The target is a bacterial protein containing an RNase H type-1 domain. Its sequence is: MTRELVVEADGGSRGNPGPAAGGAVVIDPASGEVLAEVGVWVGVATNNVAEYSGMLAGVRRALEIEPNAHLTVRMDSKLVVEQMMGRWKIKHPAMAELAHEARLLLTGTPVRFEWVPRLQNSRADKCANDAMDARASFSR

The site lies mostly on loops and helices and offers a mix of acidic, basic, polar and hydrophobic side chains. A 94-residue minibinder faces it, chiefly with its second helix and first strand.

The starting binder is: MSDEVVLRWDIEIPIDGGRVLPVRVDVTGNGIVSVRVEREGDPLSVTFNPEEEDAEEKVFTKVRELLPDEPDDVLWEVTRAVFSAYDEWKRRNQ

The two are predicted to dock like this:
Amino acid sequence: MTRELVVEADGGSRGNPGPAAGGAVVIDPASGEVLAEVGVWVGVATNNVAEYSGMLAGVRRALEIEPNAHLTVRMDSKLVVEQMMGRWKIKHPAMAELAHEARLLLTGTPVRFEWVPRLQNSRADKCANDAMDARASFSR
Amino acid sequence: MSDEVVLRWDIEIPIDGGRVLPVRVDVTGNGIVSVRVEREGDPLSVTFNPEEEDAEEKVFTKVRELLPDEPDDVLWEVTRAVFSAYDEWKRRNQ
Repeated sequence: MTRELVVEADGGSRGNPGPAAGGAVVIDPASGEVLAEVGVWVGVATNNVAEYSGMLAGVRRALEIEPNAHLTVRMDSKLVVEQMMGRWKIKHPAMAELAHEARLLLTGTPVRFEWVPRLQNSRADKCANDAMDARASFSR
Repeated sequence: MSDEVVLRWDIEIPIDGGRVLPVRVDVTGNGIVSVRVEREGDPLSVTFNPEEEDAEEKVFTKVRELLPDEPDDVLWEVTRAVFSAYDEWKRRNQ
């Protein structure tokens, strides 16, 4: 039986660039249980870099929980979703580096990236804001 | 709330050929977002309801009209900047 996990990921920047953080939650879709919450303080960065940082942290945490998971990654960033699916070119070096890291981590992992409306991604948004408020990363 | 600009972002969006597209995003005291592309003098004012299901697609459509020759990834970066600026304005007014 293959375990499926959902990663909701987001990021934010206060100034773009400005104080920035990524955020993610890992969810067991069968039970609806939140298995982990992650915040990644990135310092001064753009919103898009923060989004990628949250996505990478969420995927890493999901694979720590279940190395053989099939993943669905949900984000409210059309840019990140399309770039990770290979439909759009990544032109910014910092985003390309983070995307490369994520793809290496996902090697051999069945994964789907899904775009969702902003209002359906509030848990990841909260994690990003908590990390920005604290100016510190967390995993709980 | 006023119609004066209270938040101004000057951003550079990467485009093909190692060039950048300079974009200015302004938010007024009443939350109206405008976008200026340095190529033309007239800004695009964006009126939207961020709680609408298709708000991002509606803004994207307006951005496409402003930048008809740019590929979709550039248009989405501008669209994202509109929403990010609005979100910052909203946070400052809490």

All structures and binding effects here are computed, not measured. Each round mutates the parent, meaning the best binder so far, and mutations carry forward only when they improve on it.

## Round 1: Pro71 and Asp73

In Pro71→Ala/Asp73→Glu, the original loop proline grazes target Lys91, while the second-helix aspartate forms a salt bridge with that lysine and rests against target Trp88. This variant is predicted to bind more weakly than the parent. Ala71 makes no lasting contact, and Glu73 meets target Leu79 instead. The lost salt bridge may be the cost.

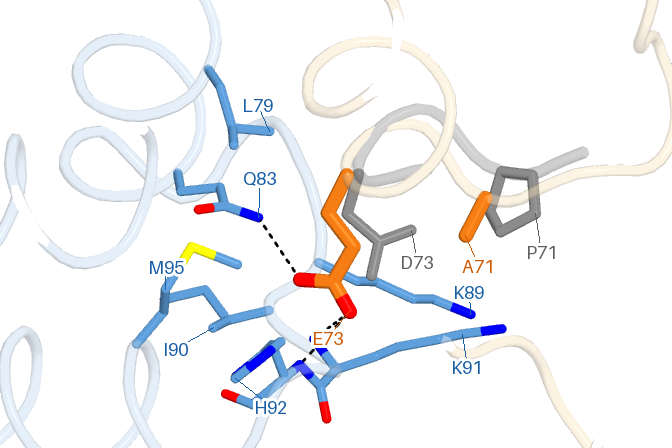
Pro71→Ala/Asp73→Glu near target Leu79 and Lys91, with old side chains gray, new ones orange and target residues blue. In every panel, a dashed line is a polar contact in that particular model; the discussion ignores those that don't recur across predictions.

## Round 2: Glu77

Glu77→Ala trims a second-helix side chain lying against target Leu79. In the model, this makes the binder far less sticky. No reliable bound arrangement emerges, suggesting that glutamate's reach or polar tip helps seat the helix.

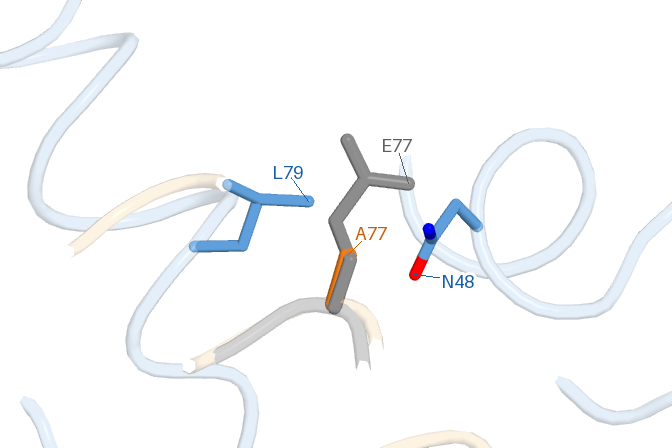
Glu77→Ala overlaid on the parent's pose, beside target Asn48 and Leu79.

## Round 3: Phe83

Phe83→Tyr adds a hydroxyl to a second-helix ring touching target Arg118. For predicted binding, this is a step backward. Tyrosine touches the same arginine, so the contacts leave the loss unexplained.

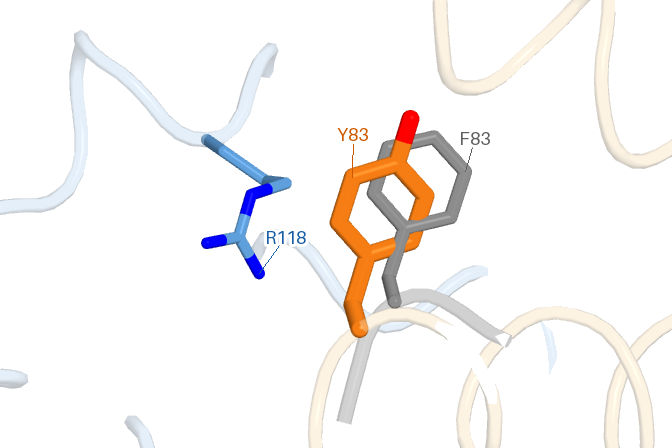
Phe83→Tyr beside target Arg118.

## Round 4: Trp9 and Arg80

Trp9→Arg/Arg80→Lys alters both strand and helix. The tryptophan covers target Gly15 and Asn16, while Arg80 forms salt bridges with target Asp10, Glu51 and Asp76. Against the parent, the pair greatly diminishes computed binding. The binder cannot be placed with confidence, and either mutation could be responsible.

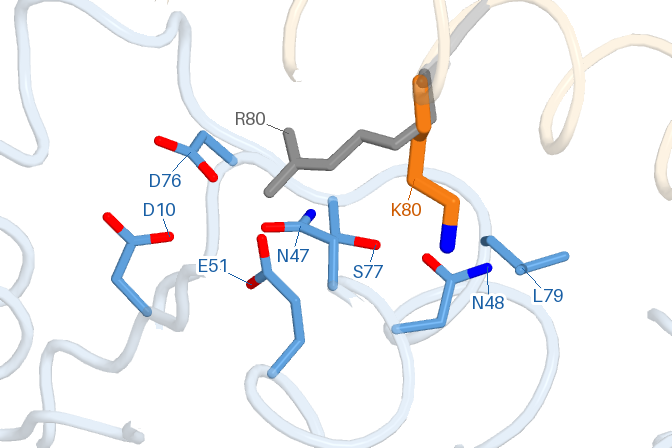
Arg80→Lys overlaid on the parent's pose, near target Asp10, Glu51 and Asp76.

## Round 5: Glu51 and Ser84

Glu51→Trp/Ser84→Leu replaces a binder loop glutamate brushing target Leu119 and a second-helix serine hydrogen-bonded to target Asn47. This variant is expected to bind far more weakly. Its placement is uncertain, but leucine cannot make serine's hydrogen bond, which may contribute.

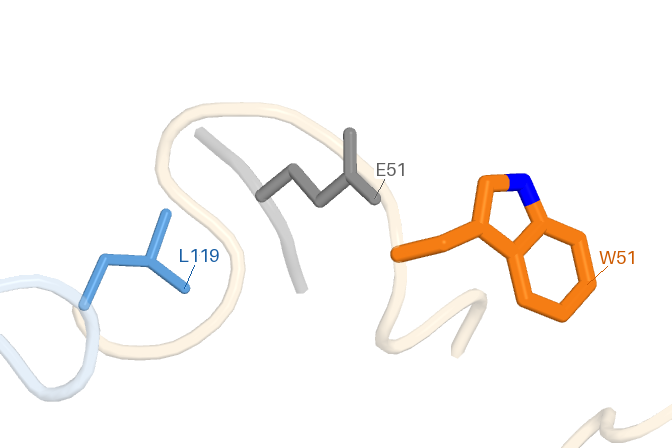
Glu51→Trp overlaid on the parent's pose, beside target Leu119.

## Round 6: Arg80 and Asp87

Arg80→Thr/Asp87→Trp removes two second-helix charges, paired respectively with the target's acidic cluster and its Arg118. The modelled binder becomes much less sticky and finds no dependable pose. Losing salt bridges is a plausible cause, though the two effects cannot be separated.

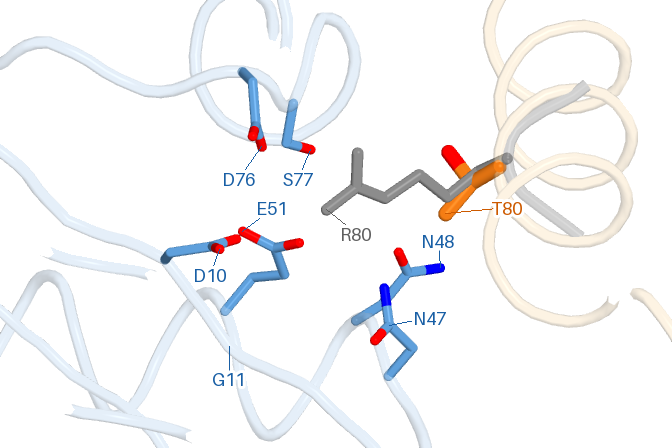
Arg80→Thr overlaid on the parent's pose, near target Asp10, Glu51 and Asp76.

## Round 7: Glu51 and Asp73

Glu51→Met/Asp73→Trp puts hydrophobic groups in place of the glutamate near target Leu119 and the aspartate engaging target Trp88 and Lys91. Predicted binding takes a step back. Met51 has no steady partner, and Trp73 lies against target Leu79 and Trp88. That packing may not repay the lost salt bridge.

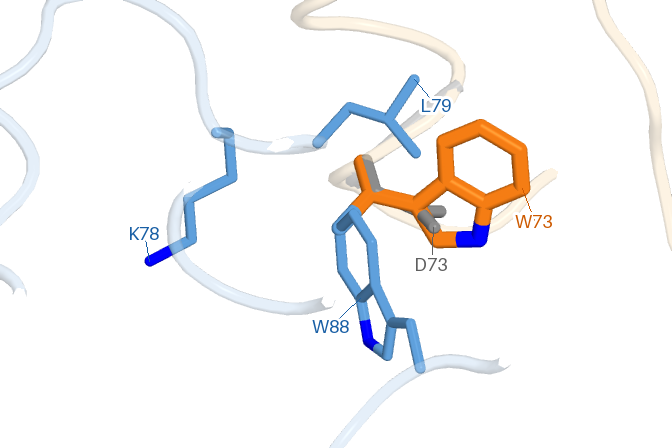
Asp73→Trp near target Lys78, Leu79 and Trp88.

## Round 8: Ala81

Ala81→Asn places an amide at a second-helix position with no stable target contact. Compared with the parent, it confers greatly improved predicted binding. Asn81 hydrogen-bonds to target Asn16 and Asn47, and binder Glu88 gains a hydrogen bond to the backbone of target Gly15. An amide both donates and accepts hydrogen bonds, which probably suits this polar patch. This variant becomes the parent.

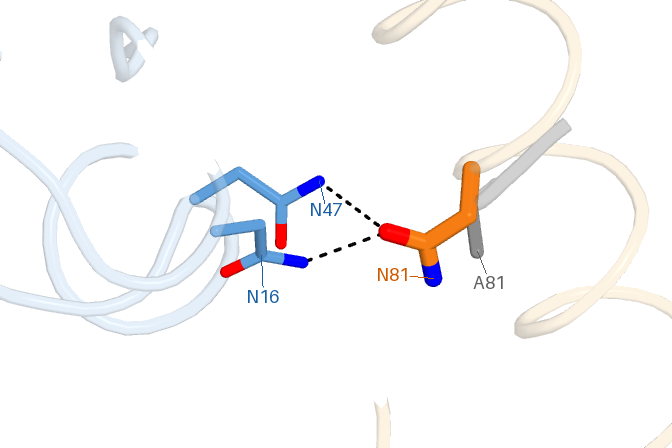
Ala81→Asn beside target Asn16 and Asn47.

## Round 9: Glu56 and Glu77

Next comes Glu56→Tyr/Glu77→Leu. In the parent, first-helix Glu56 hydrogen-bonds to the backbone of target Arg118, while Glu77 bonds to target Asn48 and touches target Leu79. The variant is predicted to bind far more weakly. No trustworthy pose results, perhaps because both hydrogen-bonding carboxylates are gone.

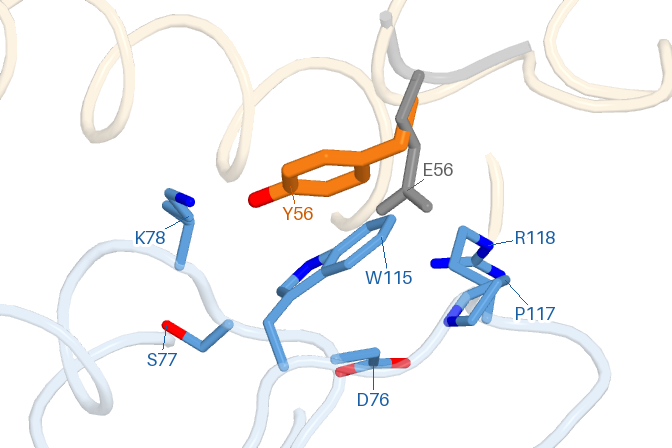
Glu56→Tyr near target Trp115, Pro117 and Arg118.

## Round 10: Asn81

Asn81→Gln lengthens the side chain bonded to target Asn16 and Asn47. By computation, this leaves the binder far less sticky. Glutamine keeps both partners, so contacts alone do not explain it. Its extra methylene may add strain or costly flexibility.

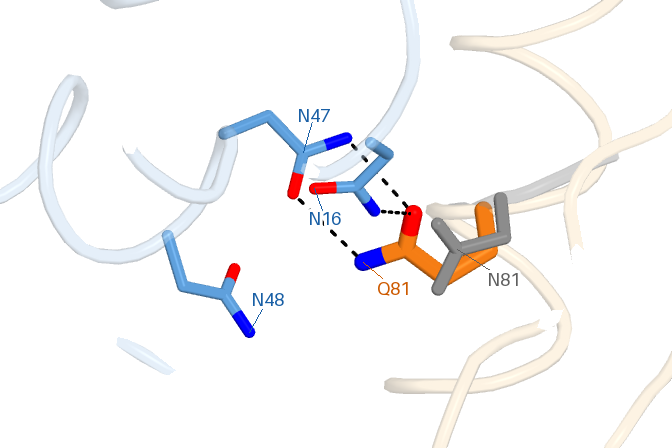
Asn81→Gln near target Asn16, Asn47 and Asn48.

## Round 11: Asp16 and Asp87

Asp16→Trp/Asp87→Glu changes a first-strand aspartate paired with target Lys91 and the helix aspartate paired with target Arg118. For predicted binding, this is a large setback. Glu87 keeps its salt bridge, but Trp16 finds no lasting partner, and binder Glu77 leaves target Leu79. The missing lysine pairing is a suspect, though not tested alone.

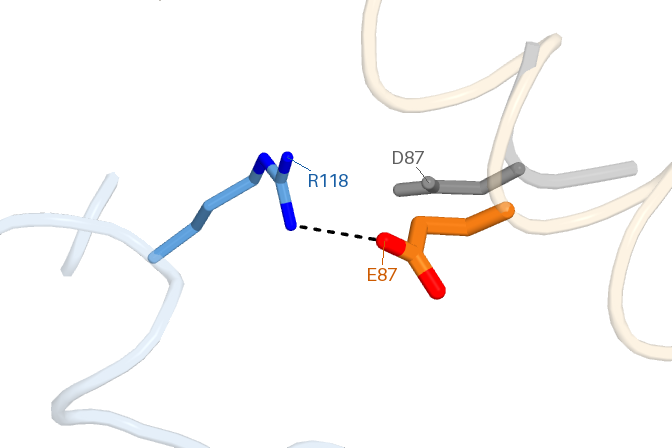
Asp87→Glu beside target Arg118.

## Round 12: Glu56 and Phe83

Glu56→Leu/Phe83→Ile makes two neighbours of target Arg118 aliphatic. Relative to the parent, it sharply reduces modelled binding. The bound geometry is unresolved, possibly because the arginine loses both a backbone hydrogen bond and a flat ring to lie against.

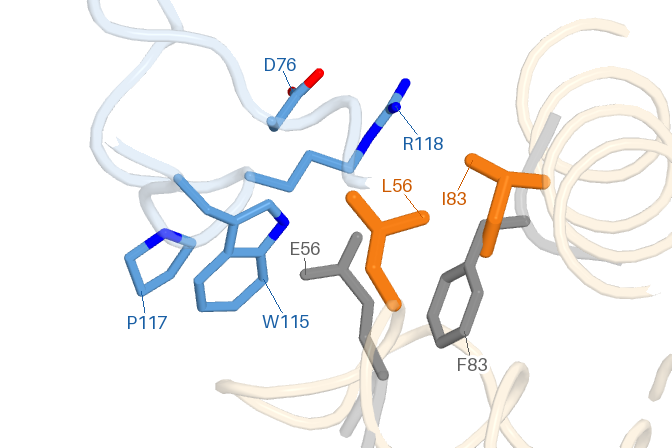
Glu56→Leu/Phe83→Ile near target Trp115, Pro117 and Arg118.

## Round 13: Asp10 and Asn81

Asp10→Thr/Asn81→Ser changes a binder strand residue skimming target Asn16 and the amide bonded to target Asn16 and Asn47. This binder is expected to bind more weakly. Thr10 remains marginal, Ser81 holds no steady contact, and binder Glu88 loses its bond to target Gly15. Serine is probably too short.

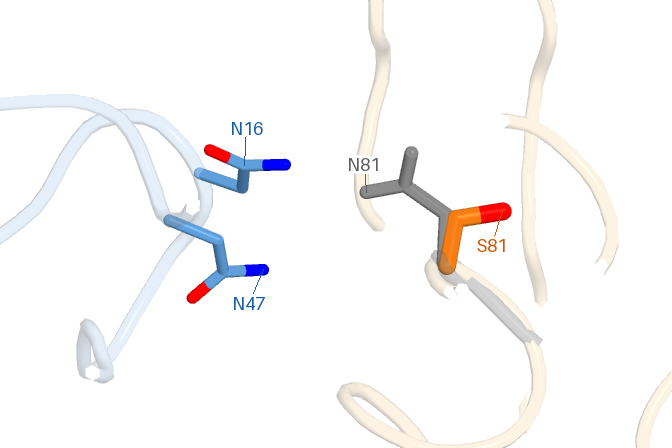
Asn81→Ser beside target Asn16 and Asn47.

## Round 14: Trp76

Trp76→Glu replaces a second-helix ring nestled against target Lys78 and Trp88. The prediction is a much less sticky binder. Glu76 touches both, plus target Leu79, and binder Arg80 gains contact with target Ser77. Even so, a small charged group likely cannot match tryptophan's broad hydrophobic surface.

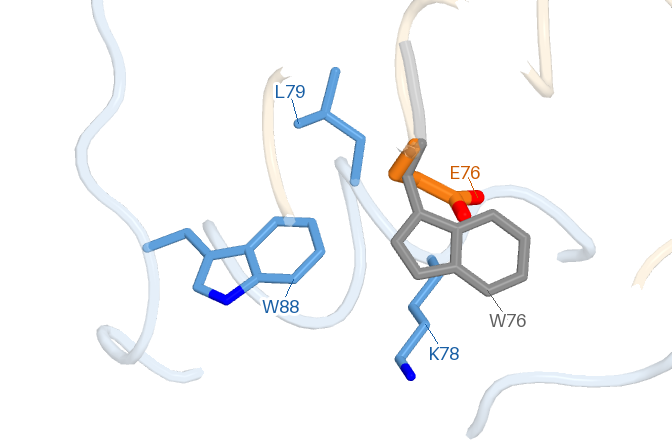
Trp76→Glu near target Lys78, Leu79 and Trp88.

## Round 15: Arg80 and Lys90

Arg80→Asp/Lys90→Arg reverses the charge paired with target Glu51 and Asp76 and swaps a second-helix lysine that has no steady target contact. In predicted binding, this is an improvement, and both mutations carry forward.

Asp80 hydrogen-bonds to target Ser77 and the backbone of target Lys78 and Leu79. Further along, binder Arg91 trades target Arg14 for target Asn129, while binder Asp87 nears the like-charged target Asp125. Backbone NH groups at the start of a helix often welcome a carboxylate, which may explain the gain. Arg90 also lacks a steady partner, but neither mutation is tested alone.

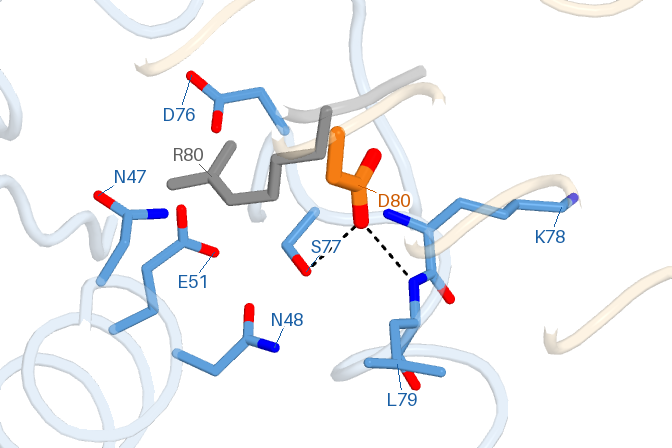
Arg80→Asp near target Glu51, Asp76, Ser77, Lys78 and Leu79.

## Round 16: Glu88

Glu88→Gln neutralizes a second-helix residue touching target Arg14 and bonded to the backbone of target Gly15. Judged against the parent, it leaves computed binding about the same. Both contacts persist, so the charge appears dispensable.

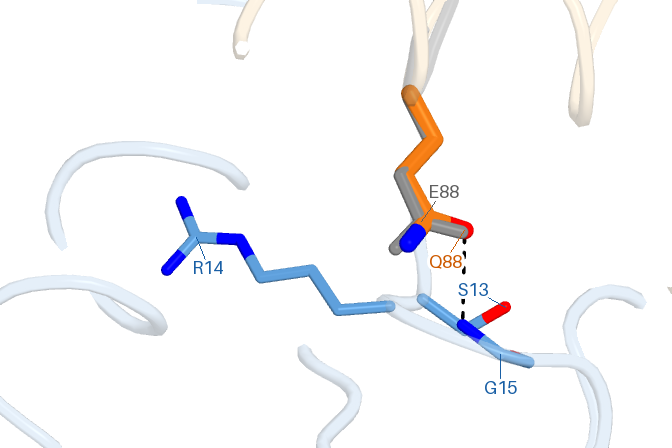
Glu88→Gln near target Ser13, Arg14 and Gly15.

## Round 17: Asn81 and Ser84

Asn81→Gln/Ser84→Tyr enlarges residues now bonded to target Asn16 and Asn47, respectively. This variant is predicted to bind more weakly. Gln81 keeps its bond, while Tyr84 leans on target Asn47 and bonds to target Asn48 and Glu51. However, binder Trp9, Ile11 and Glu77 lose contact with target Asn47, Asn16 and Asn48, respectively, suggesting that the added bulk displaces its neighbours.

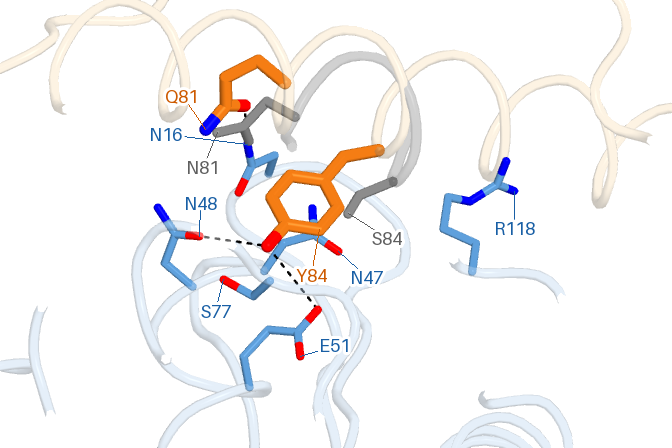
Asn81→Gln/Ser84→Tyr near target Asn16, Asn47, Asn48 and Glu51.

## What the predictions favor

The best design carries Ala81→Asn/Arg80→Asp/Lys90→Arg. It has a confidently modelled interface and is predicted to bind far better than the starting binder.

Its sequence is: MSDEVVLRWDIEIPIDGGRVLPVRVDVTGNGIVSVRVEREGDPLSVTFNPEEEDAEEKVFTKVRELLPDEPDDVLWEVTDNVFSAYDEWRRRNQ

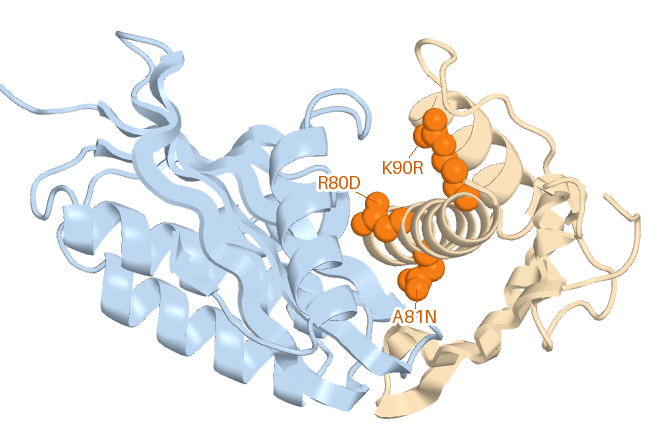
The final complex, with the target pale blue, the binder pale orange and side chains that differ from the start as orange spheres.

The predictions favor a second helix with compact polar residues at its centre: Asp80 for the target's Ser77 to Leu79 segment, Asn81 for target Asn16, and Ser84 for target Asn47. Length matters at binder position 81, where asparagine outperforms both alanine and glutamine.

Around this centre, they favor aromatic Trp76 against target Lys78 and Trp88, Phe83 against target Arg118, and Glu77 reaching target Asn48 and Leu79. Paired mutations give less direct support for keeping binder Trp9, the aspartates at 16 and 73 that engage target Lys91, and the acids at 56 and 87 that engage target Arg118. Binder position 88 accepts glutamate or glutamine.

The predictions disfavor trading polar contacts for hydrophobic bulk, trimming Glu77, making Trp76 acidic or adding a hydroxyl to Phe83. They appear to reward side chains whose size and hydrogen-bonding geometry fit the site, more than those that simply touch more of it.